Researcher: An aspartate on one helix of our target, a CopG family transcriptional regulator from the Rhizobium/Agrobacterium group, meets both aromatic and basic side chains of the starting antibody Fv.

Target: MTETIELSADLDRRLTDLAKRNGMNRNEFLFRVIEDGILDAEADLRADAVEARIAAGEEKTMTSTDVRRALGLEH

Starting Fv: VH: EVQLVESGGGLVKPGGSLRLSCAASGFNFLMNSMSWVRQTPEKRLEWVATIRAFTGKSYFPDSVQGRFTISRDNAKNSLYLQMNSLRAEDTAVYYCARIEKLIFVRNPDSWGQGTTVTVSS VL: DIVMTQTPLSLSVTPGQPASISCKSSQSLVDSDGKNFLNWYLQKPGQSPQLLIYLASNRFSGVPDRFSGSGSGTDFTLKISRVEAEDVGVYYCLQVFVYRLTFGGGTKVEIK

The two are predicted to dock like this:
Amino acid sequence: MTETIELSADLDRRLTDLAKRNGMNRNEFLFRVIEDGILDAEADLRADAVEARIAAGEEKTMTSTDVRRALGLEH
Amino acid sequence: EVQLVESGGGLVKPGGSLRLSCAASGFNFLMNSMSWVRQTPEKRLEWVATIRAFTGKSYFPDSVQGRFTISRDNAKNSLYLQMNSLRAEDTAVYYCARIEKLIFVRNPDSWGQGTTVTVSS
Amino acid sequence: DIVMTQTPLSLSVTPGQPASISCKSSQSLVDSDGKNFLNWYLQKPGQSPQLLIYLASNRFSGVPDRFSGSGSGTDFTLKISRVEAEDVGVYYCLQVFVYRLTFGGGTKVEIK
């Protein structure tokens, strides 16, 4: 599928300059930036879900472990 | 051919500082996120730092957060790790690793030979 | 952090025999597309780690087909159909599910 995205004149100039300074084709550079943005967003969502599960698990297991921690018996 | 060559390791006292370097060649360095991974004397592998391509955003585990910084110089194809407030447990072989996209997922795919850091009184 | 547990800690294998290494994660490593974010590495004596298998089951370029990976979710296995002398070293699994990368403790494979 081909997508068309219009960039502001300022953003277009900045993209072109960055691609040139790095010795790259402009469209290849743009594709790589978009790809990295998507990967970062997906990784952030996965990390948030893992942290939420750990926090919920720690609260859910507040039996012996949390009692020991409150009493200063483990780190 | 992808080549990563680490340098800057040595013997340092606790509380001291070292700066590690990684010279990259054989690929377009700008395009890749890069990581440092260390191997302890017990042969455990521990991730130490990552720096993203383009944005330069950096990530660290809690064990080194605030003590280590990672940077890159895309013009020199070089990656750096500044290590401050070193502790005995930082003793390890430090590897530079390239992060490559394989099936649209980031993976460490190439590693250098490593440089040894020893933190000892 | 996601804890990665490898078993066994070491493995002594007669040349030509199969070997199997297990890696378990404390959290699921599968995403909504069914990809399993688990890699395997081999560190041969005196060398740095090298990628063998990425995303649970894909052989990296140049890796012999006697190496195979399988598993999903939290349970993963690396198999060597016929161990050769050049396969000696320490094998590590790695989760790449989150940016906080974590490795298994390693499995030493040696020839008896």
């Amino acid at each position: 599928m081909t997508e068309t995205i219009e960039l502001s004149a300022d953003l277009d100039r900045r993209l072109t300059d960055l691609a040139k300074r790095n010795g790259m084709n402009r469209n290849e550079f743009l594709f790589r930036v978009i790809e990295d943005g998507i990967l970062d967003a997906e990784a952030d969502l996965r990390a948030d879900a893992v942290e939420a599960r750990i926090a919920a698990g720690e609260e859910k297991t507040m039996t012996s472990t949390d009692v020991r921690r409150a009493l200063g018996l483990e780190h | 051919e992808v080549q990563l060559v680490e340098s800057g390791g040595g013997l340092v006292k606790p509380g001291g500082s070292l700066r590690l370097s990684c010279a990259a060649s054989g690929f377009n360095f700008l395009m890749n996120s890069m990581s440092w991974v260390r191997q302890t004397p017990e042969k455990r592998l521990e991730w130490v730092a990552t720096i993203r391509a383009f944005t330069g955003k950096s990530y660290f585990p809690d064990s080194v957060q605030g003590r280590f910084t990672i940077s890159r110089d895309n013009a020199k194809n070089s990656l750096y790790l500044q290590m401050n407030s070193l502790r005995a447990e930082d003793t390890a072989v430090y590897y530079c690793a390239r992060i490559e996209k394989l099936i649209f997922v980031r993976n460490p795919d190439s590693w250098g030979q490593g440089t040894t850091v020893t933190v000892s009184s | 952090d996601i804890v990665m547990t490898q078993t066994p800690l070491s493995l002594s294998v007669t040349p030509g025999q199969p070997a199997s290494i297990s890696c378990k994660s404390s959290q699921s490593l599968v995403d909504s597309d069914g990809k399993n974010f688990l890699n395997w590495y081999l560190q041969k004596p005196g060398q740095s780690p090298q990628l063998l298998i990425y995303l649970a089951s894909n052989r990296f370029s140049g890796v012999p087909d006697r190496f195979s990976g399988s598993g999903s979710g939290t349970d993963f296995t690396l198999k060597i159909s016929r161990v050769e002398a050049e396969d000696v070293g320490v094998y590590y699994c790695l989760q790449v599910f989150v940016y906080r990368l974590t490795f298994g403790g390693g499995t030493k494979v040696e020839i008896k």

How should I read the outcomes?

Modeller: All structures and binding outcomes here are computed predictions, and none has been measured. Numbering is sequential along each chain. Antibody residues are marked heavy or light; unmarked residues belong to the target.

Researcher: With the starting Fv as the reference, what do heavy F54->L, light F37->Y and light F97->L do?

Modeller: The design ranks far lower. In the reference, heavy F54 in CDR-H2 lies against F29, R32, V33 and D36, while both light-chain rings touch R46. The mutant has no reliable pose, so the loss cannot be traced to one mutation.

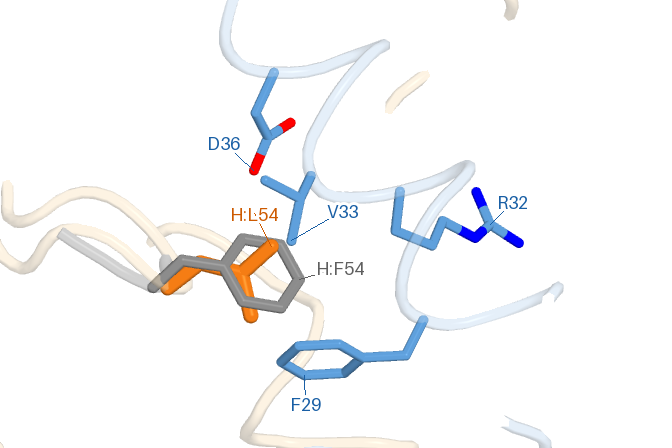
Heavy F54->L on the reference pose near F29, R32, V33 and D36, with the old side chain gray, the new one orange and target residues blue. These views use one predicted model apiece and draw its polar contacts as dashes; a bond that most other predictions lack is treated as absent in the text.

Researcher: And heavy F54->Y, heavy R106->F and light V98->T?

Modeller: These are predicted to improve binding, and become the reference. Heavy Y54 gives up F29 and R32 but hydrogen-bonds to D36. In CDR-H3, heavy F106 trades salt bridges with D36 and D40 for packing against them, keeping L39. Light T98 adds V50, and heavy R52 gains a salt bridge to D44. Even this acidic surface apparently accommodates aromatic rings.

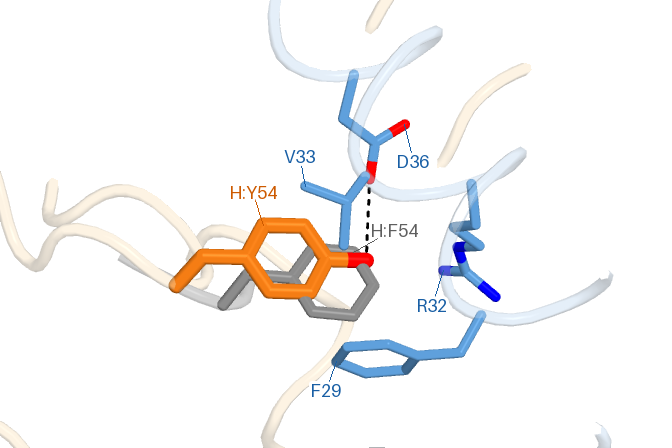
Heavy F54->Y with F29, R32, V33 and D36.

Researcher: What about heavy L30->V with heavy R52->G?

Modeller: That pair ranks much lower, with no trustworthy pose. Heavy L30 only grazes N22, whereas heavy R52 forms salt bridges with D40 and D44. Losing that positive charge is the likelier cause.

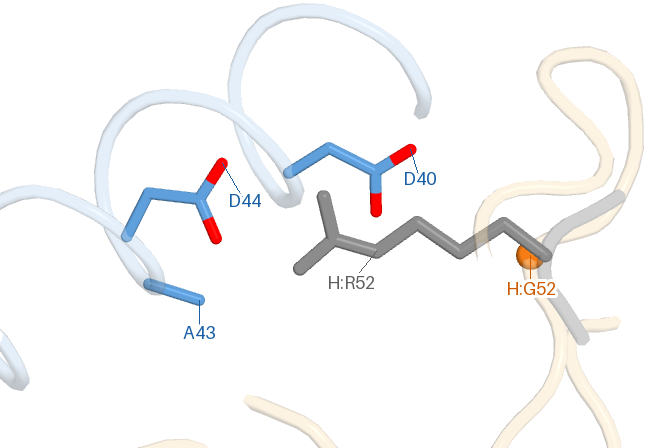
Heavy R52->G beside D40, A43 and D44.

Researcher: How do heavy L30->F and heavy F104->L fare?

Modeller: They rank higher and are carried forward. In CDR-H1, heavy F30 rests against N22 and F29, which the leucine hardly or never reaches. Heavy L104 keeps the old ring's contacts with E35 and L39. The added aromatic packing may explain the gain, though neither mutation appears alone.

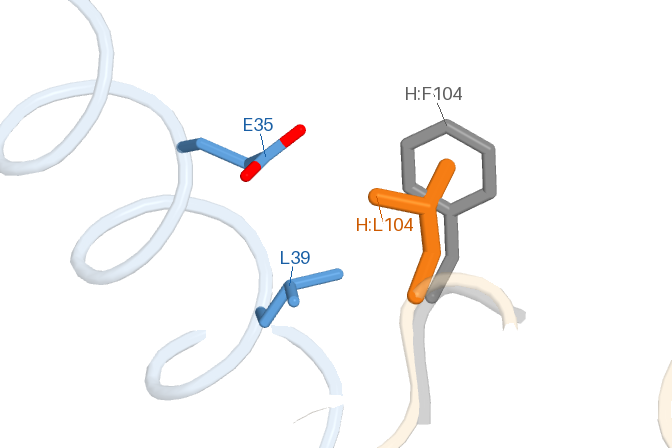
Heavy F104->L with E35 and L39.

Researcher: Suppose we make heavy F30->L and heavy Y54->K.

Modeller: Predicted binding is severely impaired. Heavy L30 loses F29, and heavy K54 forms a salt bridge with D36 but abandons V33. Heavy M31 also leaves M24. A charge pair seems poor compensation for this nonpolar contact.

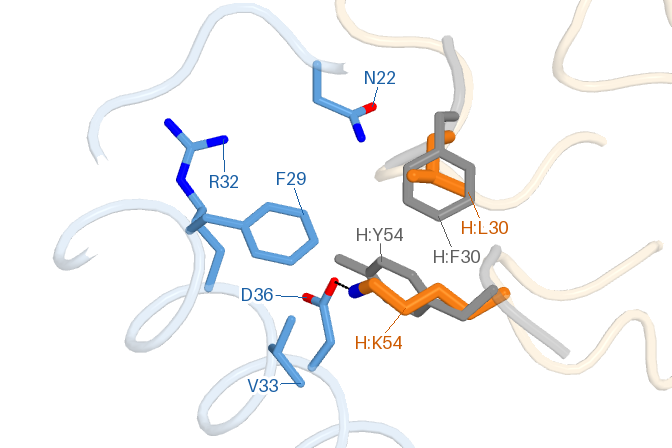
Heavy Y54->K and F30->L on the new pose, with N22, F29, V33 and D36.

Researcher: What happens with heavy Y54->F, light V96->N and light F97->Y?

Modeller: This design ranks lower. Without its hydroxyl, heavy F54 loses the D36 hydrogen bond and shifts from V33 toward G37 and D40. Light N96 makes no lasting contact, where valine brushes R46. Light Y97 gains a hydrogen bond to E59 but stops packing against R46, though its backbone bond there survives.

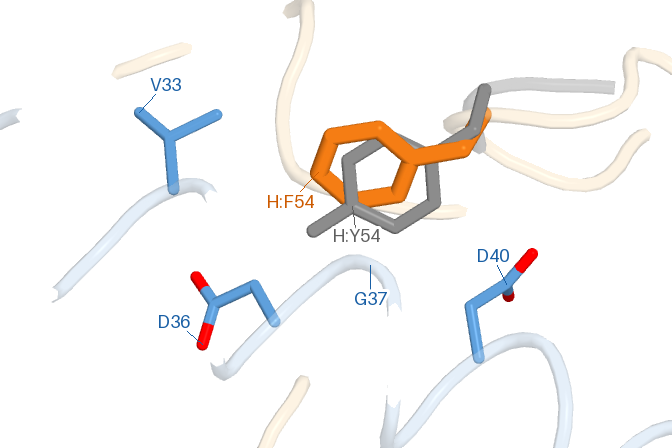
Heavy Y54->F on the new pose, with V33, D36, G37 and D40.

Researcher: And heavy M31->L, heavy S33->H and light Y99->P?

Modeller: The trio is predicted to improve binding and becomes the reference. Heavy L31 preserves the methionine's contacts with M24, F29 and R32. Heavy H33 reaches and hydrogen-bonds to D40, while serine has no stable partner. In CDR-L3, light P99 touches A43 in place of A47. The histidine's bond is a plausible contributor, but credit is shared.

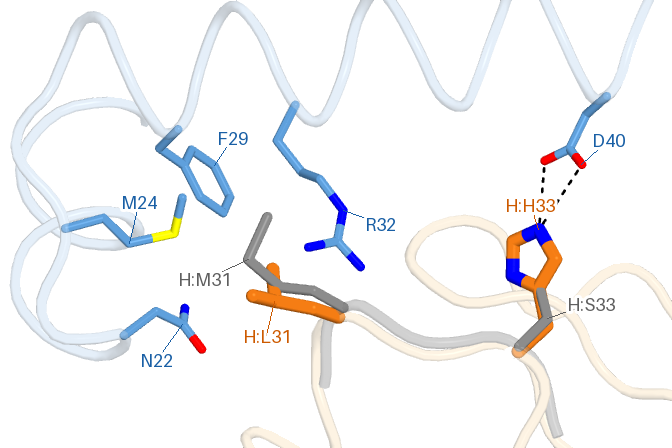
Heavy M31->L and S33->H with M24, F29, R32 and D40.

Researcher: Where do heavy N28->Y, heavy F30->A and light F97->E land?

Modeller: They rank far below the reference, without a dependable pose. They replace the asparagine that hydrogen-bonds to N22, the ring against F29, and the ring against R46 and V50. Any of these losses could matter.

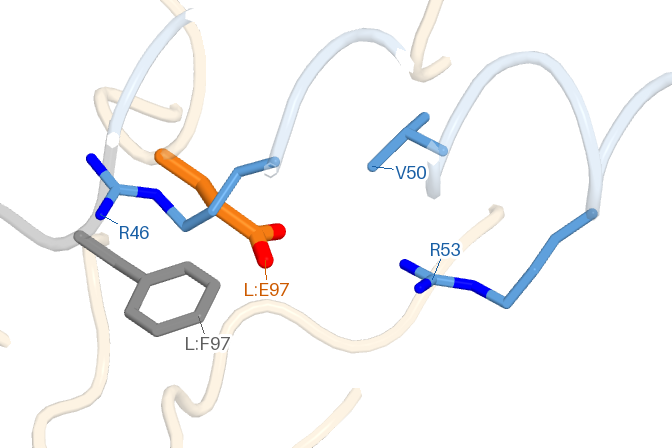
Light F97->E near R46, V50 and R53.

Researcher: What of heavy R52->Y, light F97->Q and light T98->E?

Modeller: A large drop in binding is predicted, and the pose is uncertain. Tyrosine cannot reproduce the salt bridges to D40 and D44, and the light-chain mutations put more polar groups where the reference touches nonpolar A47 and V50.

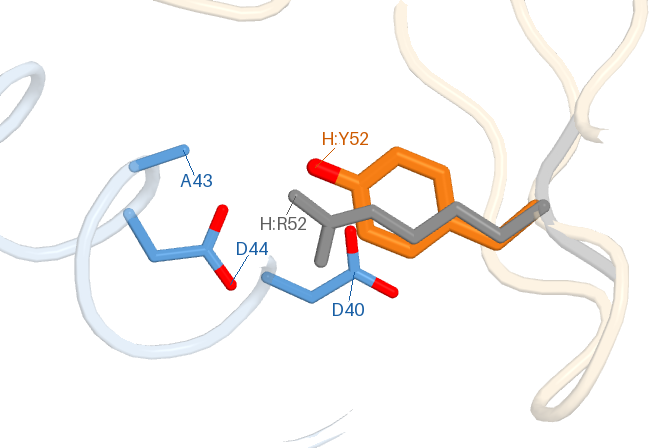
Heavy R52->Y on the reference pose, with D40, A43 and D44.

Researcher: And heavy R52->Y paired with heavy L31->D?

Modeller: This also ranks far lower. Heavy Y52 touches D40 and D44 and hydrogen-bonds to the latter, but is uncharged. Heavy D31 pairs with R32 while losing M24 and F29, and heavy N28 lets go of N22. The pattern suggests charge belongs at heavy 52 and a hydrophobic group at heavy 31.

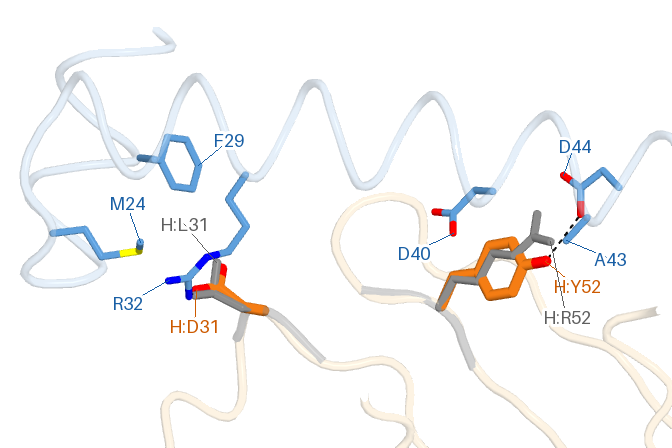
Heavy L31->D and R52->Y on the new pose, with M24, F29, R32, D40 and D44.

Researcher: How about heavy F106->G with light F97->E?

Modeller: They are predicted to impair binding greatly. No convincing pose emerges, perhaps because both chains lose a ring: one against D36, L39 and D40, the other against R46 and V50.

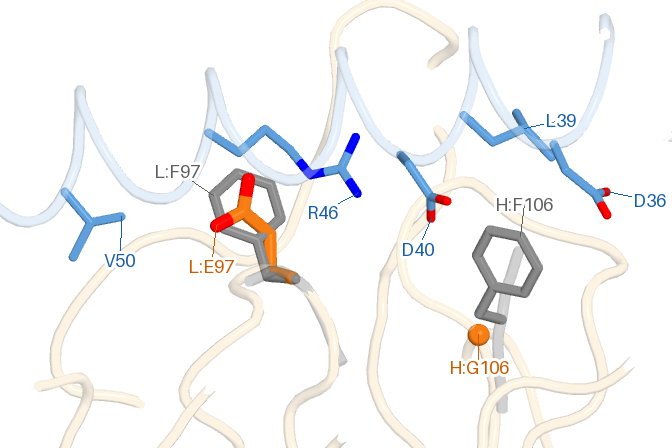
Heavy F106->G and light F97->E on the reference pose, with L39, D40, R46 and V50.

Researcher: What comes of heavy Y54->S, heavy Y59->P and light V96->G?

Modeller: The ranking falls sharply. Heavy S54 hydrogen-bonds to D40 but leaves V33 and D36, so a hydroxyl without the ring seems insufficient. Heavy P59 loses the tyrosine's bond to D44 and may distort the backbone. Light G96, like valine, only skims R46.

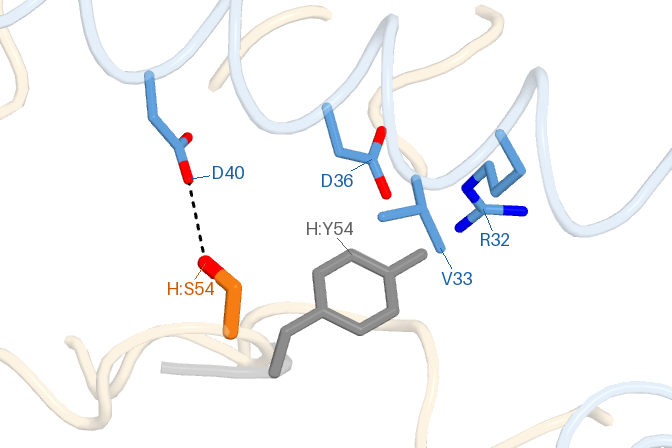
Heavy Y54->S with V33, D36 and D40.

Researcher: And heavy L104->K, heavy F106->W and light F97->L?

Modeller: Predicted binding is essentially unchanged, and the reference stays. Heavy K104 keeps L39 and forms a salt bridge with E35. Heavy W106 retains the phenylalanine's contacts and adds a hydrogen bond to D40. Light L97 holds R46 but loses V50. Gains and losses may cancel.

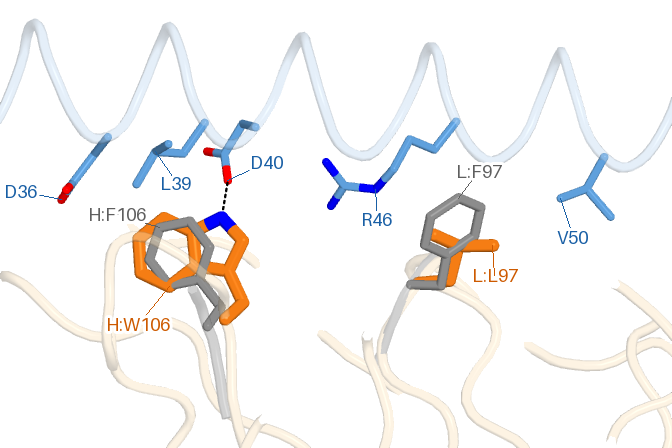
Heavy F106->W and light F97->L with D36, L39, D40, R46 and V50.

Researcher: What if we combine heavy Y54->F and light P99->Y?

Modeller: That ranks lower. Heavy F54 picks up F29 but loses the D36 hydrogen bond, and light Y99 moves from A43 to A47. Heavy N28 and heavy H33 also lose contacts. This adds to the indirect evidence for the hydroxyl at heavy 54.

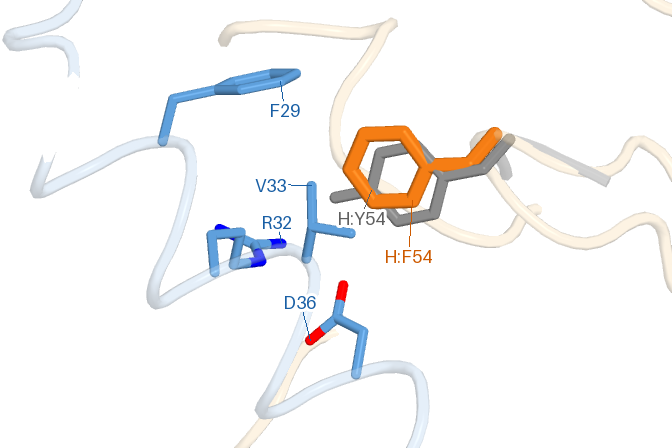
Heavy Y54->F with F29, R32, V33 and D36.

Researcher: How does heavy R52->S with heavy F106->H compare?

Modeller: It is predicted to impair binding. Heavy S52 scarcely reaches D40, and the arginine's salt bridges are gone. Heavy H106 keeps L39 and hydrogen-bonds to D40, but no longer packs against either aspartate. That bond might cushion the loss.

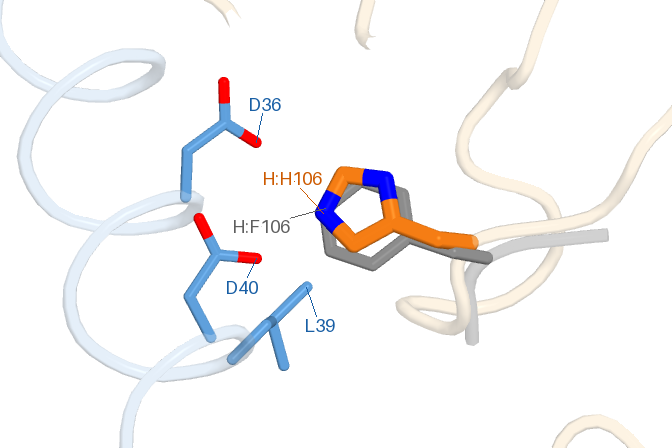
Heavy F106->H with D36, L39 and D40.

Researcher: And heavy N28->G, heavy K57->R and light F97->K?

Modeller: They rank much lower, leaving no credible pose. Glycine lacks the side chain that meets N22, and light K97 could repel R46. Arginine preserves the charge with which heavy K57 pairs with D44, so it is the least obvious suspect.

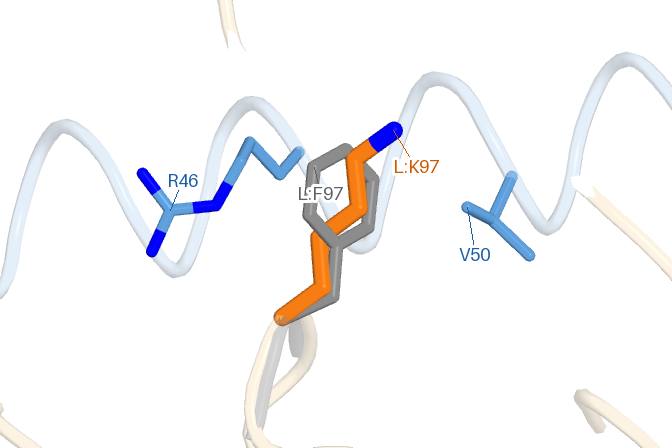
Light F97->K on the reference pose, with R46 and V50.

Researcher: What do heavy F30->V, heavy L104->A and light T98->H give?

Modeller: A steep predicted loss of binding. Heavy V30 loses F29 and only brushes N22; heavy A104 loses E35 and hardly reaches L39. Light H98 keeps A47 and V50 and adds a hydrogen bond to E51, which apparently cannot offset the smaller heavy-chain side chains.

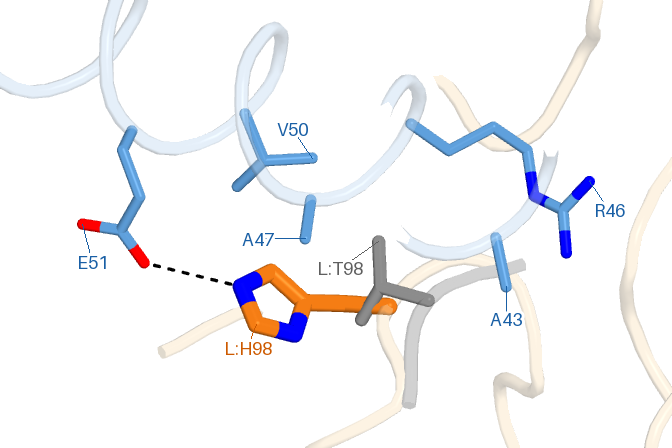
Light T98->H with A47, V50 and E51.

Researcher: And heavy R52->H, heavy L104->F and light F97->S?

Modeller: The design ranks far lower, with an unresolved pose. Histidine is shorter than arginine and mostly neutral, so it probably cannot span D40 and D44. Serine offers little surface to R46 and V50. Heavy F104 contacts E35 and L39 in earlier references, making it a less likely cause.

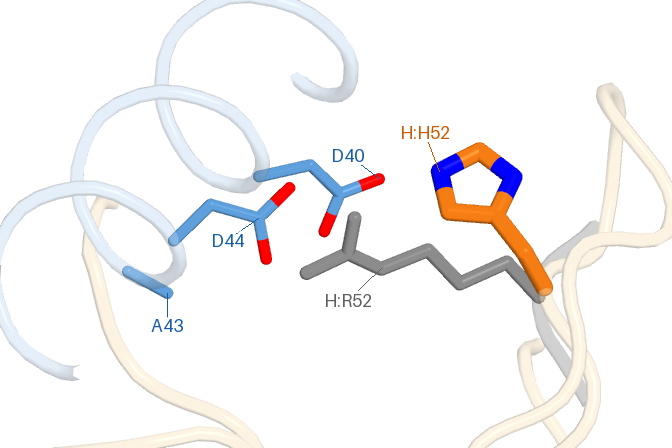
Heavy R52->H on the reference pose, with D40, A43 and D44.

Researcher: Which design is best overall?

Modeller: The standing reference, with heavy L30->F, M31->L, S33->H, F54->Y, F104->L and R106->F, and light V98->T and Y99->P. It ranks far higher than the start, with moderate confidence in its predicted interface.

Final Fv: VH: EVQLVESGGGLVKPGGSLRLSCAASGFNFFLNHMSWVRQTPEKRLEWVATIRAYTGKSYFPDSVQGRFTISRDNAKNSLYLQMNSLRAEDTAVYYCARIEKLILVFNPDSWGQGTTVTVSS VL: DIVMTQTPLSLSVTPGQPASISCKSSQSLVDSDGKNFLNWYLQKPGQSPQLLIYLASNRFSGVPDRFSGSGSGTDFTLKISRVEAEDVGVYYCLQVFTPRLTFGGGTKVEIK

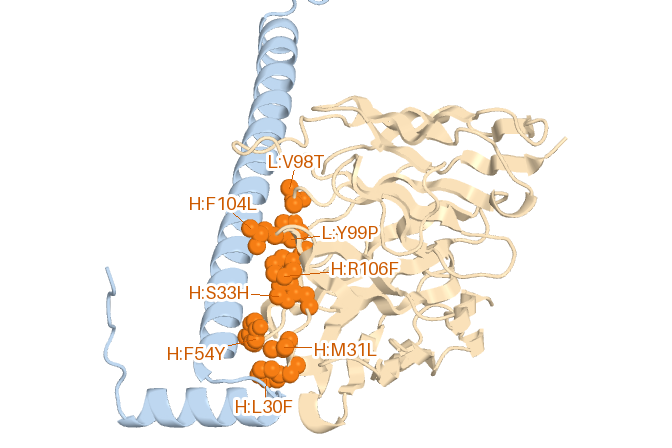
The final complex, with the target pale blue, the binder pale orange and side chains that differ from the start as orange spheres.

Researcher: So what does this target want from a binder?

Modeller: With mutations always grouped, preferences at single positions are inferences. The predictions favor arginine at heavy 52 against D40 and D44, supported by heavy H33, K57 and Y59, and tyrosine at heavy 54 to cover V33 and hydrogen-bond to D36. Around N22, M24 and F29, they favor heavy N28 for hydrogen bonding, a ring at heavy 30 and a hydrophobic residue at heavy 31.

L39 suits a substantial side chain at heavy 104 and a large aromatic at heavy 106, while R46 and V50 suit a bulky hydrophobic residue at light 97. The predictions argue against replacing heavy R52, shrinking these packing residues, or putting charges at heavy 31, heavy 54 or light 97, even with an opposite charge nearby.